# Design review: a minibinder against azurin

The binder covered a largely nonpolar patch of loops on azurin, a small bacterial copper protein, together with part of a neighbouring helix. Methionine, valine, proline and phenylalanine made up much of this surface, with polar side chains and backbone groups around them.

Target sequence: MFKQVLGGMALMAAFSAPVLAAECSVDIAGTDQMQFDKKAIEVSKSCKQFTVNLKHTGKLPRNVMGHNWVLTKTADMQAVEKDGIAAGLDNQYLKAGDTRVLAHTKVLGGGESDSVTFDVAKLAAGDDYTFFCSFPGHGALMKGTLKLVD

The starting binder, 70 residues long, met this surface with its second and third helices.

Starting sequence: SPLIAEIRRALRQPPPEDPQVYIILILKLIMELYQKAERGEPDDDETKELVDLHDKIAKALIKQMKEMQQ

The predicted pose of the binder on its target:
């Protein structure tokens, strides 16, 4: 007789689970102020793939205020950033074949957009990931955390 | 401008041993371009020269980093 009330509460919990698994993408902007508009990205373990949609919301050209979105383990960021300088703008300021780069967009100028999709299997819970812009000098301000979450 | 003169001097010299010198000049130049846009001055002759100098410093930095990797 009173167990029918418990059935309604289970339905409420079921609705919560689908909402948590619904978004396997994020929109992020890079600006003429050399900033990302997000400092942290959470990736649900329920996602098989995750998509980052980068937009450059500024007006300055690619060769002076270029922005990409680059994902590495946090411990690898500094070395990837340094090694990417020699690769130049045409190679997105990333060393060719750099296996420390887990995902990256192109370098964008003002008004441009690009997206990258990567397999969530590349991420491990408890590991530290950093996203950053690899354009020389930008990584000092243009960085944030990425975490695999439930 | 003092920044343009500083950058021209740097480009007339052999590349500095520390590549951070060129990175700092690039950042100063970028901040000036942003500030000019904020002041409503984005298309004047100084802006065009700053963009040209940025390209020259960026090329010099890339060359320096490639040589250091040899």

All structures and binding effects described here came from computation rather than experiment. Each variant was made from the best design up to that point, called the reference, and compared with it. Mutations always refer to the binder.

## The end of helix 3 and the face of helix 2

In complex with azurin, Gln69 to Tyr was predicted to be a strongly affinity-reducing change. Gln69, at the end of binder helix 3, had only grazed the target's Asp83 and Ala86. The variant could not be placed reliably on azurin, and the light original contact did not explain so large an effect.

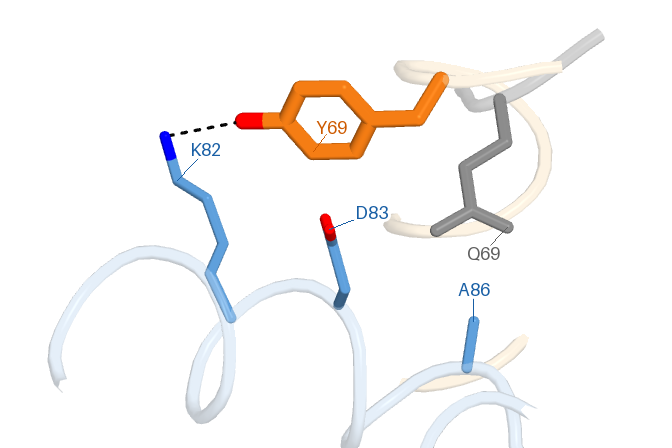
Gln69 to Tyr beside azurin's Lys82, Asp83 and Ala86, with the old side chain in gray, the new one in orange and target residues in blue. Here and below, any dashes link polar atoms that lie close in one sampled model; the text follows the consensus of the predictions, so the two can differ.

Leu33 to Trp was flagged in the modelling as probably much looser than the reference. In helix 2, Leu33 had rested against target Val64, whereas the tryptophan lay against target Leu60. Binder Val51 picked up contact with Val64, but binder Tyr34 lost its hydrogen bond to target Gln33. The bulky indole may have disturbed its neighbour's fit.

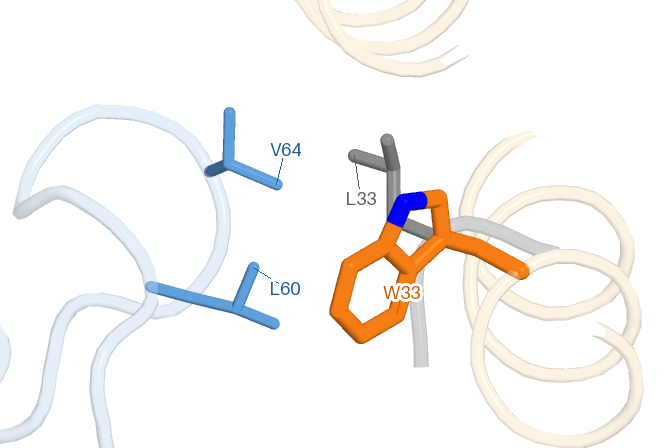
Leu33 to Trp, with azurin's Leu60 and Val64.

The Leu27 to Tyr variant showed much poorer predicted binding. Leu27, also in helix 2, had sat against target Met34 and Gly137, and no dependable pose emerged with tyrosine. Glycine lets a partner come close to the backbone, so there may have been little room for a long, rigid ring.

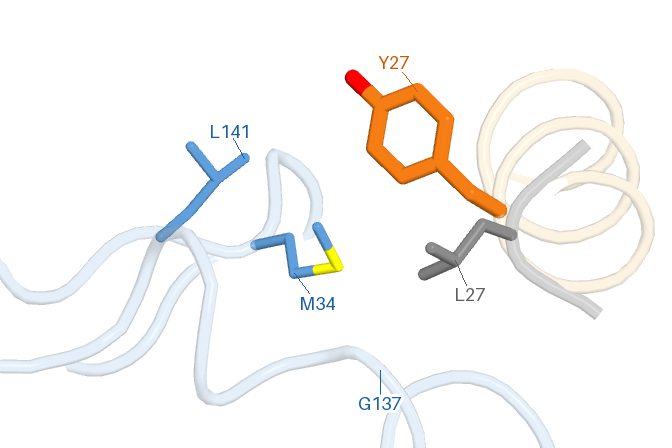
Leu27 to Tyr, with azurin's Met34, Gly137 and Leu141.

When Leu27 to Glu, Leu33 to Ile and Leu61 to Ile were introduced together, computed binding declined sharply, leaving no convincing complex. All three leucines had made nonpolar contacts, with Leu61 in helix 3 covering target Ile85 and Pro136. Burying a carboxylate beside target Met34 would probably be costly, but the altered branching at the other positions could also have mattered.

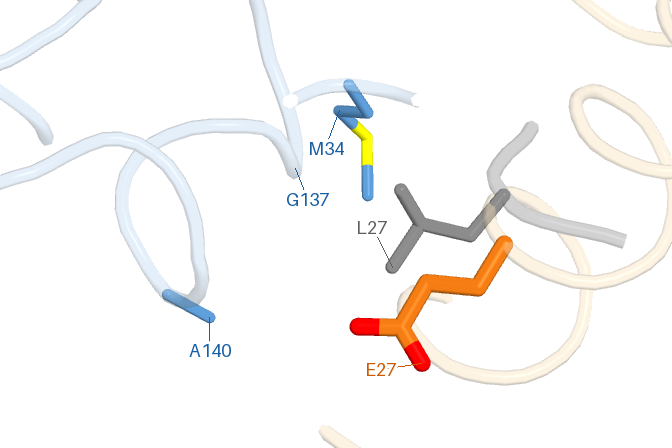
Leu27 to Glu, with azurin's Met34, Gly137 and Ala140.

The combination of Leu27 to Phe, Ala58 to Thr and Lys66 to Gln was affinity-reducing in the modelled complex. Phe27 kept target Met34 but exchanged Gly137 for Leu141. In helix 3, Thr58 brushed target Tyr93, and Gln66 kept the lysine's contact with target Ala86 while adding a hydrogen bond to its backbone. Binder Ile30 and Leu33, however, both lost their packing against target Val64, which may have outweighed the additions.

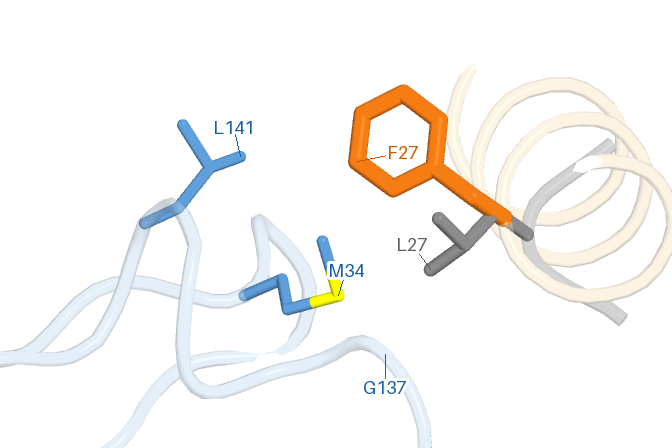
Leu27 to Phe, with azurin's Met34, Gly137 and Leu141.

## Helix 3 against azurin's helix

The prediction flagged Leu61 to Phe as probably far looser than the reference. The leucine had fitted against target Ile85 and Pro136, while the variant had no trustworthy placement. Both side chains are hydrophobic, so the size or flat shape of the ring was the likelier difficulty.

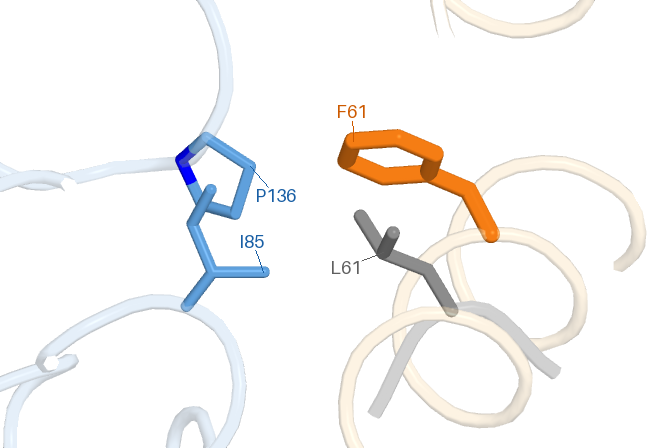
Leu61 to Phe, with azurin's Ile85 and Pro136.

The Met65 to Ile variant showed far poorer computed binding, and its pose was uncertain. The binder's Met65 had lain across Lys82, Ile85 and Ala86 on the target helix. Isoleucine is shorter and branches next to the backbone, so it may have been unable to follow that surface as flexible methionine did.

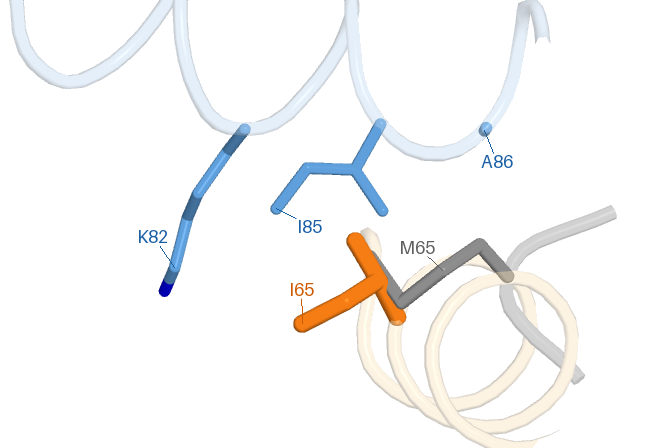
Binder Met65 to Ile, with azurin's Lys82, Ile85 and Ala86.

When Ile62 to Gln was introduced, predicted binding improved. Isoleucine had simply leaned on target Ala86. Glutamine kept that contact, reached target Gly88 and hydrogen-bonded to the backbone of Ala86 and Ala87, while binder Val51 gained contact with target Val64. Backbone carbonyls at the end of a helix often lack partners within it, which probably made this a good site for an amide. The variant became the reference.

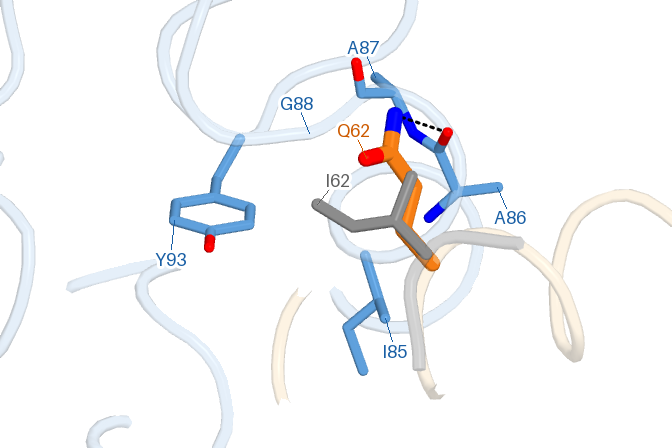
Ile62 to Gln, with azurin's Ile85, Ala86, Ala87, Gly88 and Tyr93.

## The loops and their polar rim

Together, His54 to Phe, Leu61 to Tyr and Gln69 to Leu were predicted to reduce affinity greatly. In helix 3, His54 had touched target Val64 and Phe135 and hydrogen-bonded to the backbone of Asn63. Phenylalanine touched all of these but could not form the bond. Leu69 likewise gave up the hydrogen bond that Gln69 made to target Asp83 in this reference, and binder Gln62 lost its bond to target Ala87. Tyr61 added target Pro136 to its contact with Ile85, and binder Ile23 gained Pro136 and Gly137. The extra packing apparently did not compensate, though no single mutation could be blamed.

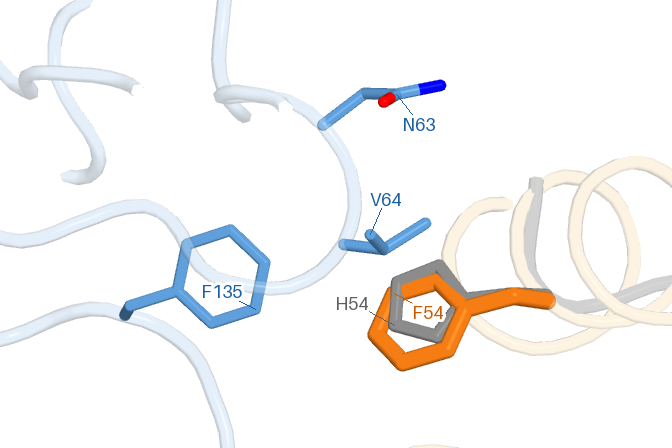
His54 to Phe, with azurin's Asn63, Val64 and Phe135.

A variant carrying Tyr34 to Arg, Leu61 to Gln and Gln69 to Val was flagged by the calculation as probably much looser, with no reliable bound structure. Tyr34 in helix 2 had lain against target Asp32 and Gln33, hydrogen-bonding to the latter. Losing that ring, placing a polar group by target Ile85 and removing the bond to target Asp83 were all plausible costs.

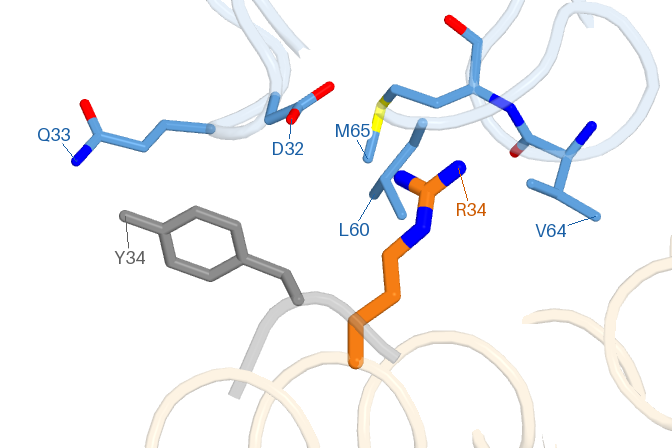
Tyr34 to Arg, with the variant laid onto the earlier design's pose beside azurin's Asp32, Gln33, Leu60, Val64 and Met65.

The Ile26 to Leu variant showed much poorer modelled binding. Ile26 in helix 2 had only skimmed target Pro136. With leucine, the binder adopted a different pose in which this position had no lasting contact. The side chain may have influenced how helix 2 was seated, but its direct contacts did not account for the result.

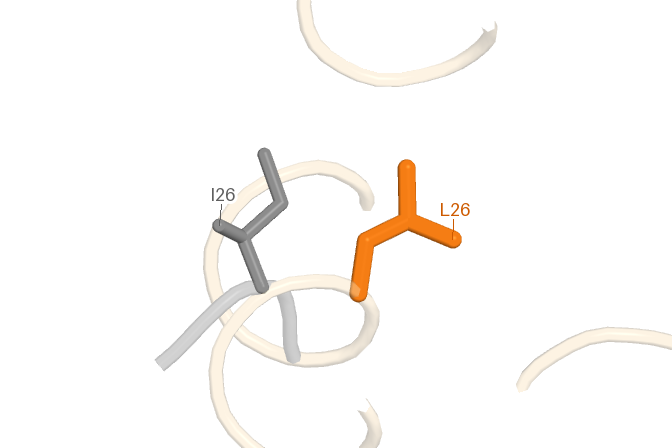
Ile26 to Leu, with the old binder laid onto the new pose and no target residue near enough to draw.

When Tyr34 to Lys, His54 to Asp and Gln69 to Val entered the reference together, predicted binding declined. The original residues had hydrogen-bonded to target Gln33, Asn63 and Asp83, respectively. The binder moved to another pose, and none of the replacements touched azurin consistently. Those widely spaced bonds may together have helped set its orientation.

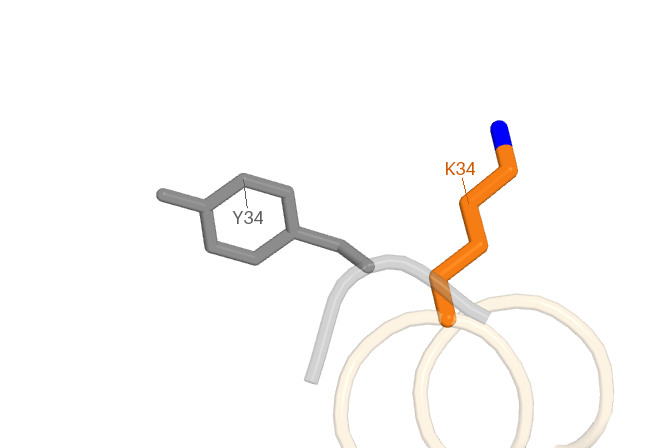
Tyr34 to Lys, with the old binder laid onto the new pose and no target residue within drawing range.

## Helix 2 beside azurin's Gly137

On its own, Leu27 to Phe was a strongly affinity-reducing change in the computed complex. The ring retained target Met34 but lost Gly137, as it had in the earlier combination. Taken with the tyrosine result, this suggested that leucine's compact, branched tip spanned those residues better than an aromatic ring could.

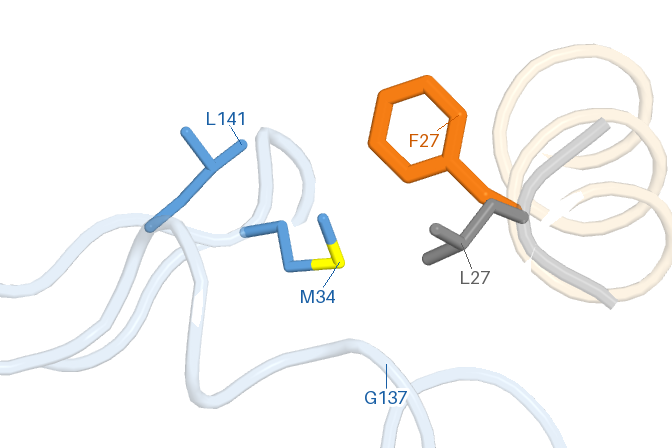
Leu27 to Phe, shown beside azurin's Met34, Gly137 and Leu141.

Ile23 to Met was flagged as probably far looser than the reference in the prediction. Ile23 had made only glancing contact with target Ile85 and Gly137, whereas methionine settled against Ile85 and Pro136. The contacts did not explain the loss, a reminder that fuller packing need not mean a better design.

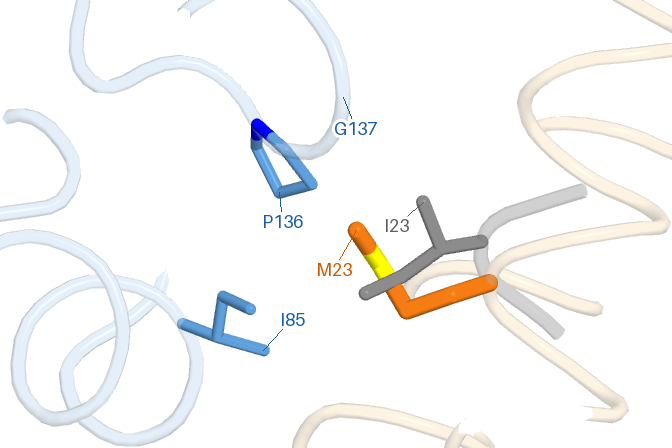
Ile23 to Met, with azurin's Ile85, Pro136 and Gly137.

## From azurin's Val64 across to Ala86

The His54 to Leu variant showed much better predicted binding. Leucine kept target Val64 but gave up Phe135 and the hydrogen bond to the Asn63 backbone. Binder Tyr34 gained contact with target Leu60, while binder Val51 lost Val64. One possible reason was that leucine is cheaper to remove from water than histidine, whose hydrogen bond may not have repaid its burial in this setting. Leu54 joined Gln62 in the new reference.

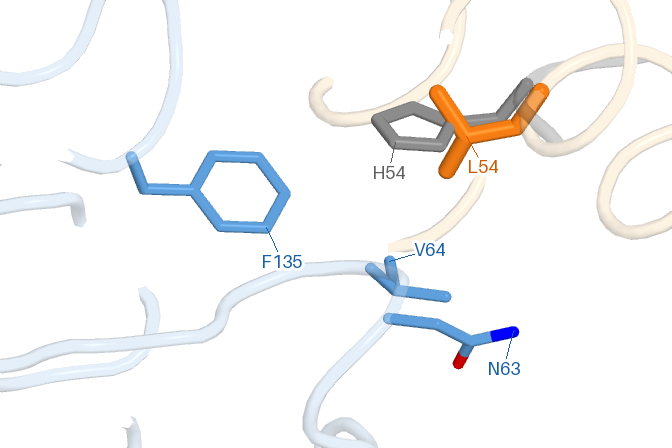
His54 to Leu, with azurin's Asn63, Val64 and Phe135.

When Ile26 to Trp, Leu33 to Lys and Leu61 to Val were introduced, computed binding fell steeply and no credible pose remained. The mutations put a large ring where Ile26 had grazed target Phe135 and Pro136, a charge where Leu33 had covered target Val64, and a shorter side chain by target Ile85 and Pro136. Any of these could have spoiled the fit.

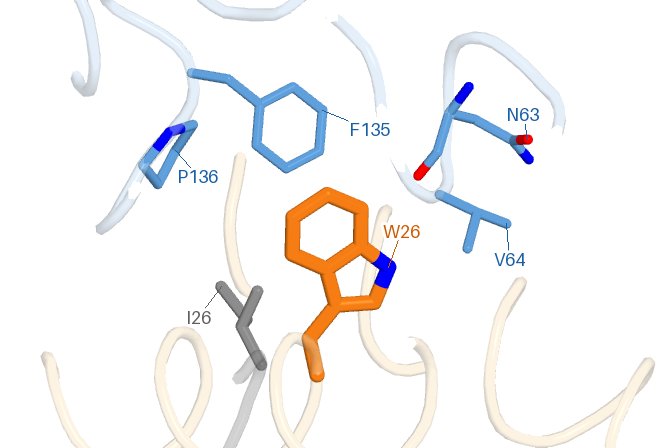
Ile26 to Trp, with the variant laid onto the earlier design's pose beside azurin's Asn63, Val64, Phe135 and Pro136.

Gln62 to Asn was predicted to be strongly affinity-reducing, and the complex could not be modelled with confidence. Glutamine had hydrogen-bonded to the backbone of target Ala86 and Ala87 while touching Ala86 and Gly88. Asparagine carries the same amide on a chain one carbon shorter, so it may have fallen short of those partners. It is also less favorable within a helix.

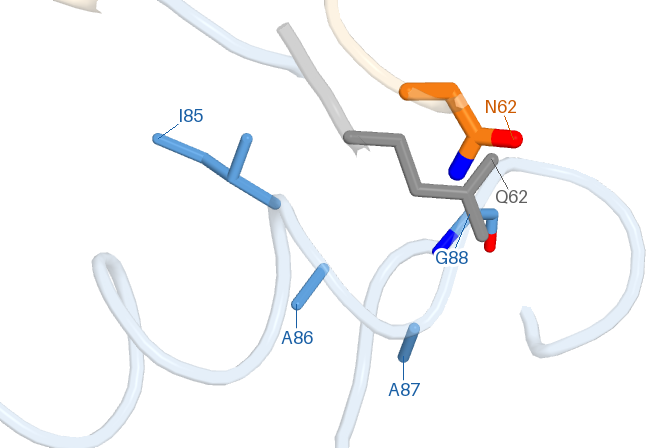
Gln62 to Asn, with azurin's Ile85, Ala86, Ala87 and Gly88.

The combination of Ile26 to Leu, Ile30 to Ala and Leu54 back to His was flagged in the modelling as probably tighter, and became the reference. Ile30 in helix 2 had pressed against target Val64 and Met65, whereas alanine lightly touched those residues along with target Met34 and Leu60. Leu26 grazed target Pro136 but no longer Phe135. His54 recovered target Phe135 and the bond to the Asn63 backbone. Binder Val51 regained target Val64, and binder Tyr34 left target Leu60.

Earlier single mutations had strongly favored Ile26 over leucine and Leu54 over histidine, so these preferences appeared to depend on context. The smaller residue at position 30 may have made room for the others, but it was never tested alone.

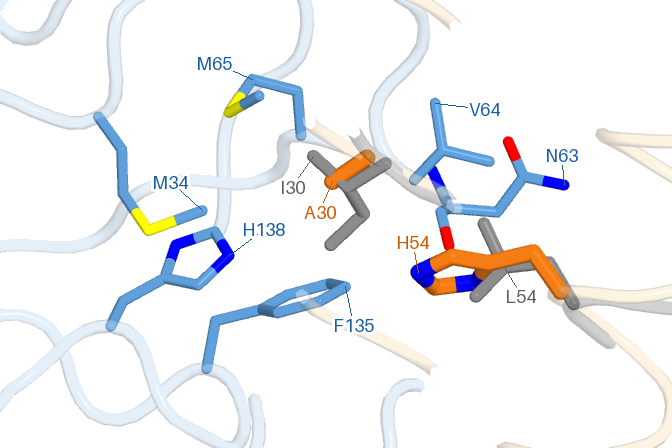
Ile30 to Ala and Leu54 to His, with azurin's Met34, Asn63, Val64, Met65, Phe135 and His138.

The Gln69 to Val variant showed essentially unchanged predicted binding and was not carried forward. In this background, both glutamine and valine merely brushed target Asp83 and Ala86, so there was probably little interaction to lose.

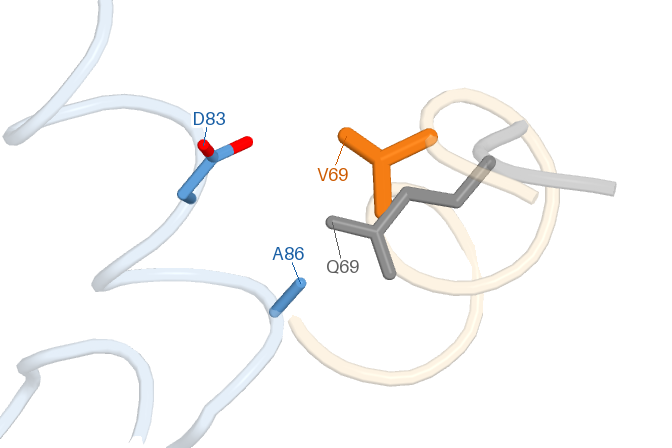
Gln69 to Val, with azurin's Asp83 and Ala86.

## The interface as a whole

The best design differed from the start by Ile26 to Leu, Ile30 to Ala and Ile62 to Gln. It was predicted to bind far better than the starting binder, with a confidently modelled interface.

Final sequence: SPLIAEIRRALRQPPPEDPQVYIILLLKLAMELYQKAERGEPDDDETKELVDLHDKIAKALQKQMKEMQQ

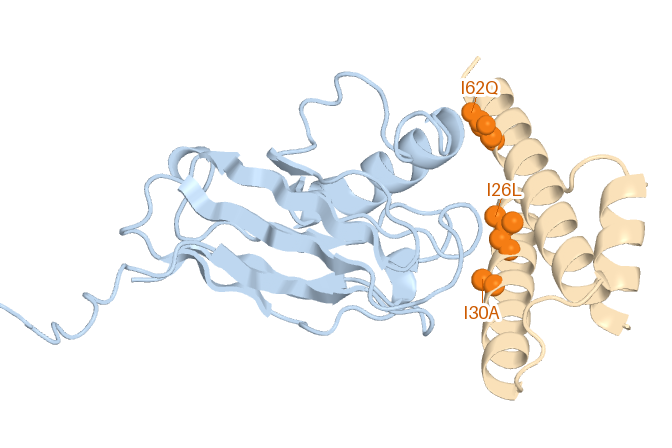
The whole final complex, with azurin in pale blue, the binder in pale orange and side chains that differ from the start as orange spheres.

The predictions favored closely fitted aliphatic side chains on the nonpolar surface: binder Leu27 against target Met34 and Gly137, binder Leu33 and Val51 against target Val64, and binder Leu61 against target Ile85 and Pro136. The binder's flexible Met65 lay along azurin's helix, with Lys66 beside it on target Ala86.

Around that core, they favored hydrogen-bonding side chains with enough reach, most clearly Gln62 to the backbone of target Ala86 and Ala87. Binder Tyr34 bonded to target Gln33, although it was only ever replaced in combinations. Binder positions 26, 30 and 54 were best judged together, since Leu54 was preferred alongside the two isoleucines, while the best design combined His54 with Leu26 and Ala30.

The predictions disfavored aromatic rings at binder positions 27, 33 and 61, methionine at 23, asparagine at 62 and isoleucine at 65. Charges on the nonpolar face also fared poorly, though only tested with other mutations. Even the peripheral position 69 called for care, accepting valine in the final background but not tyrosine in the starting one.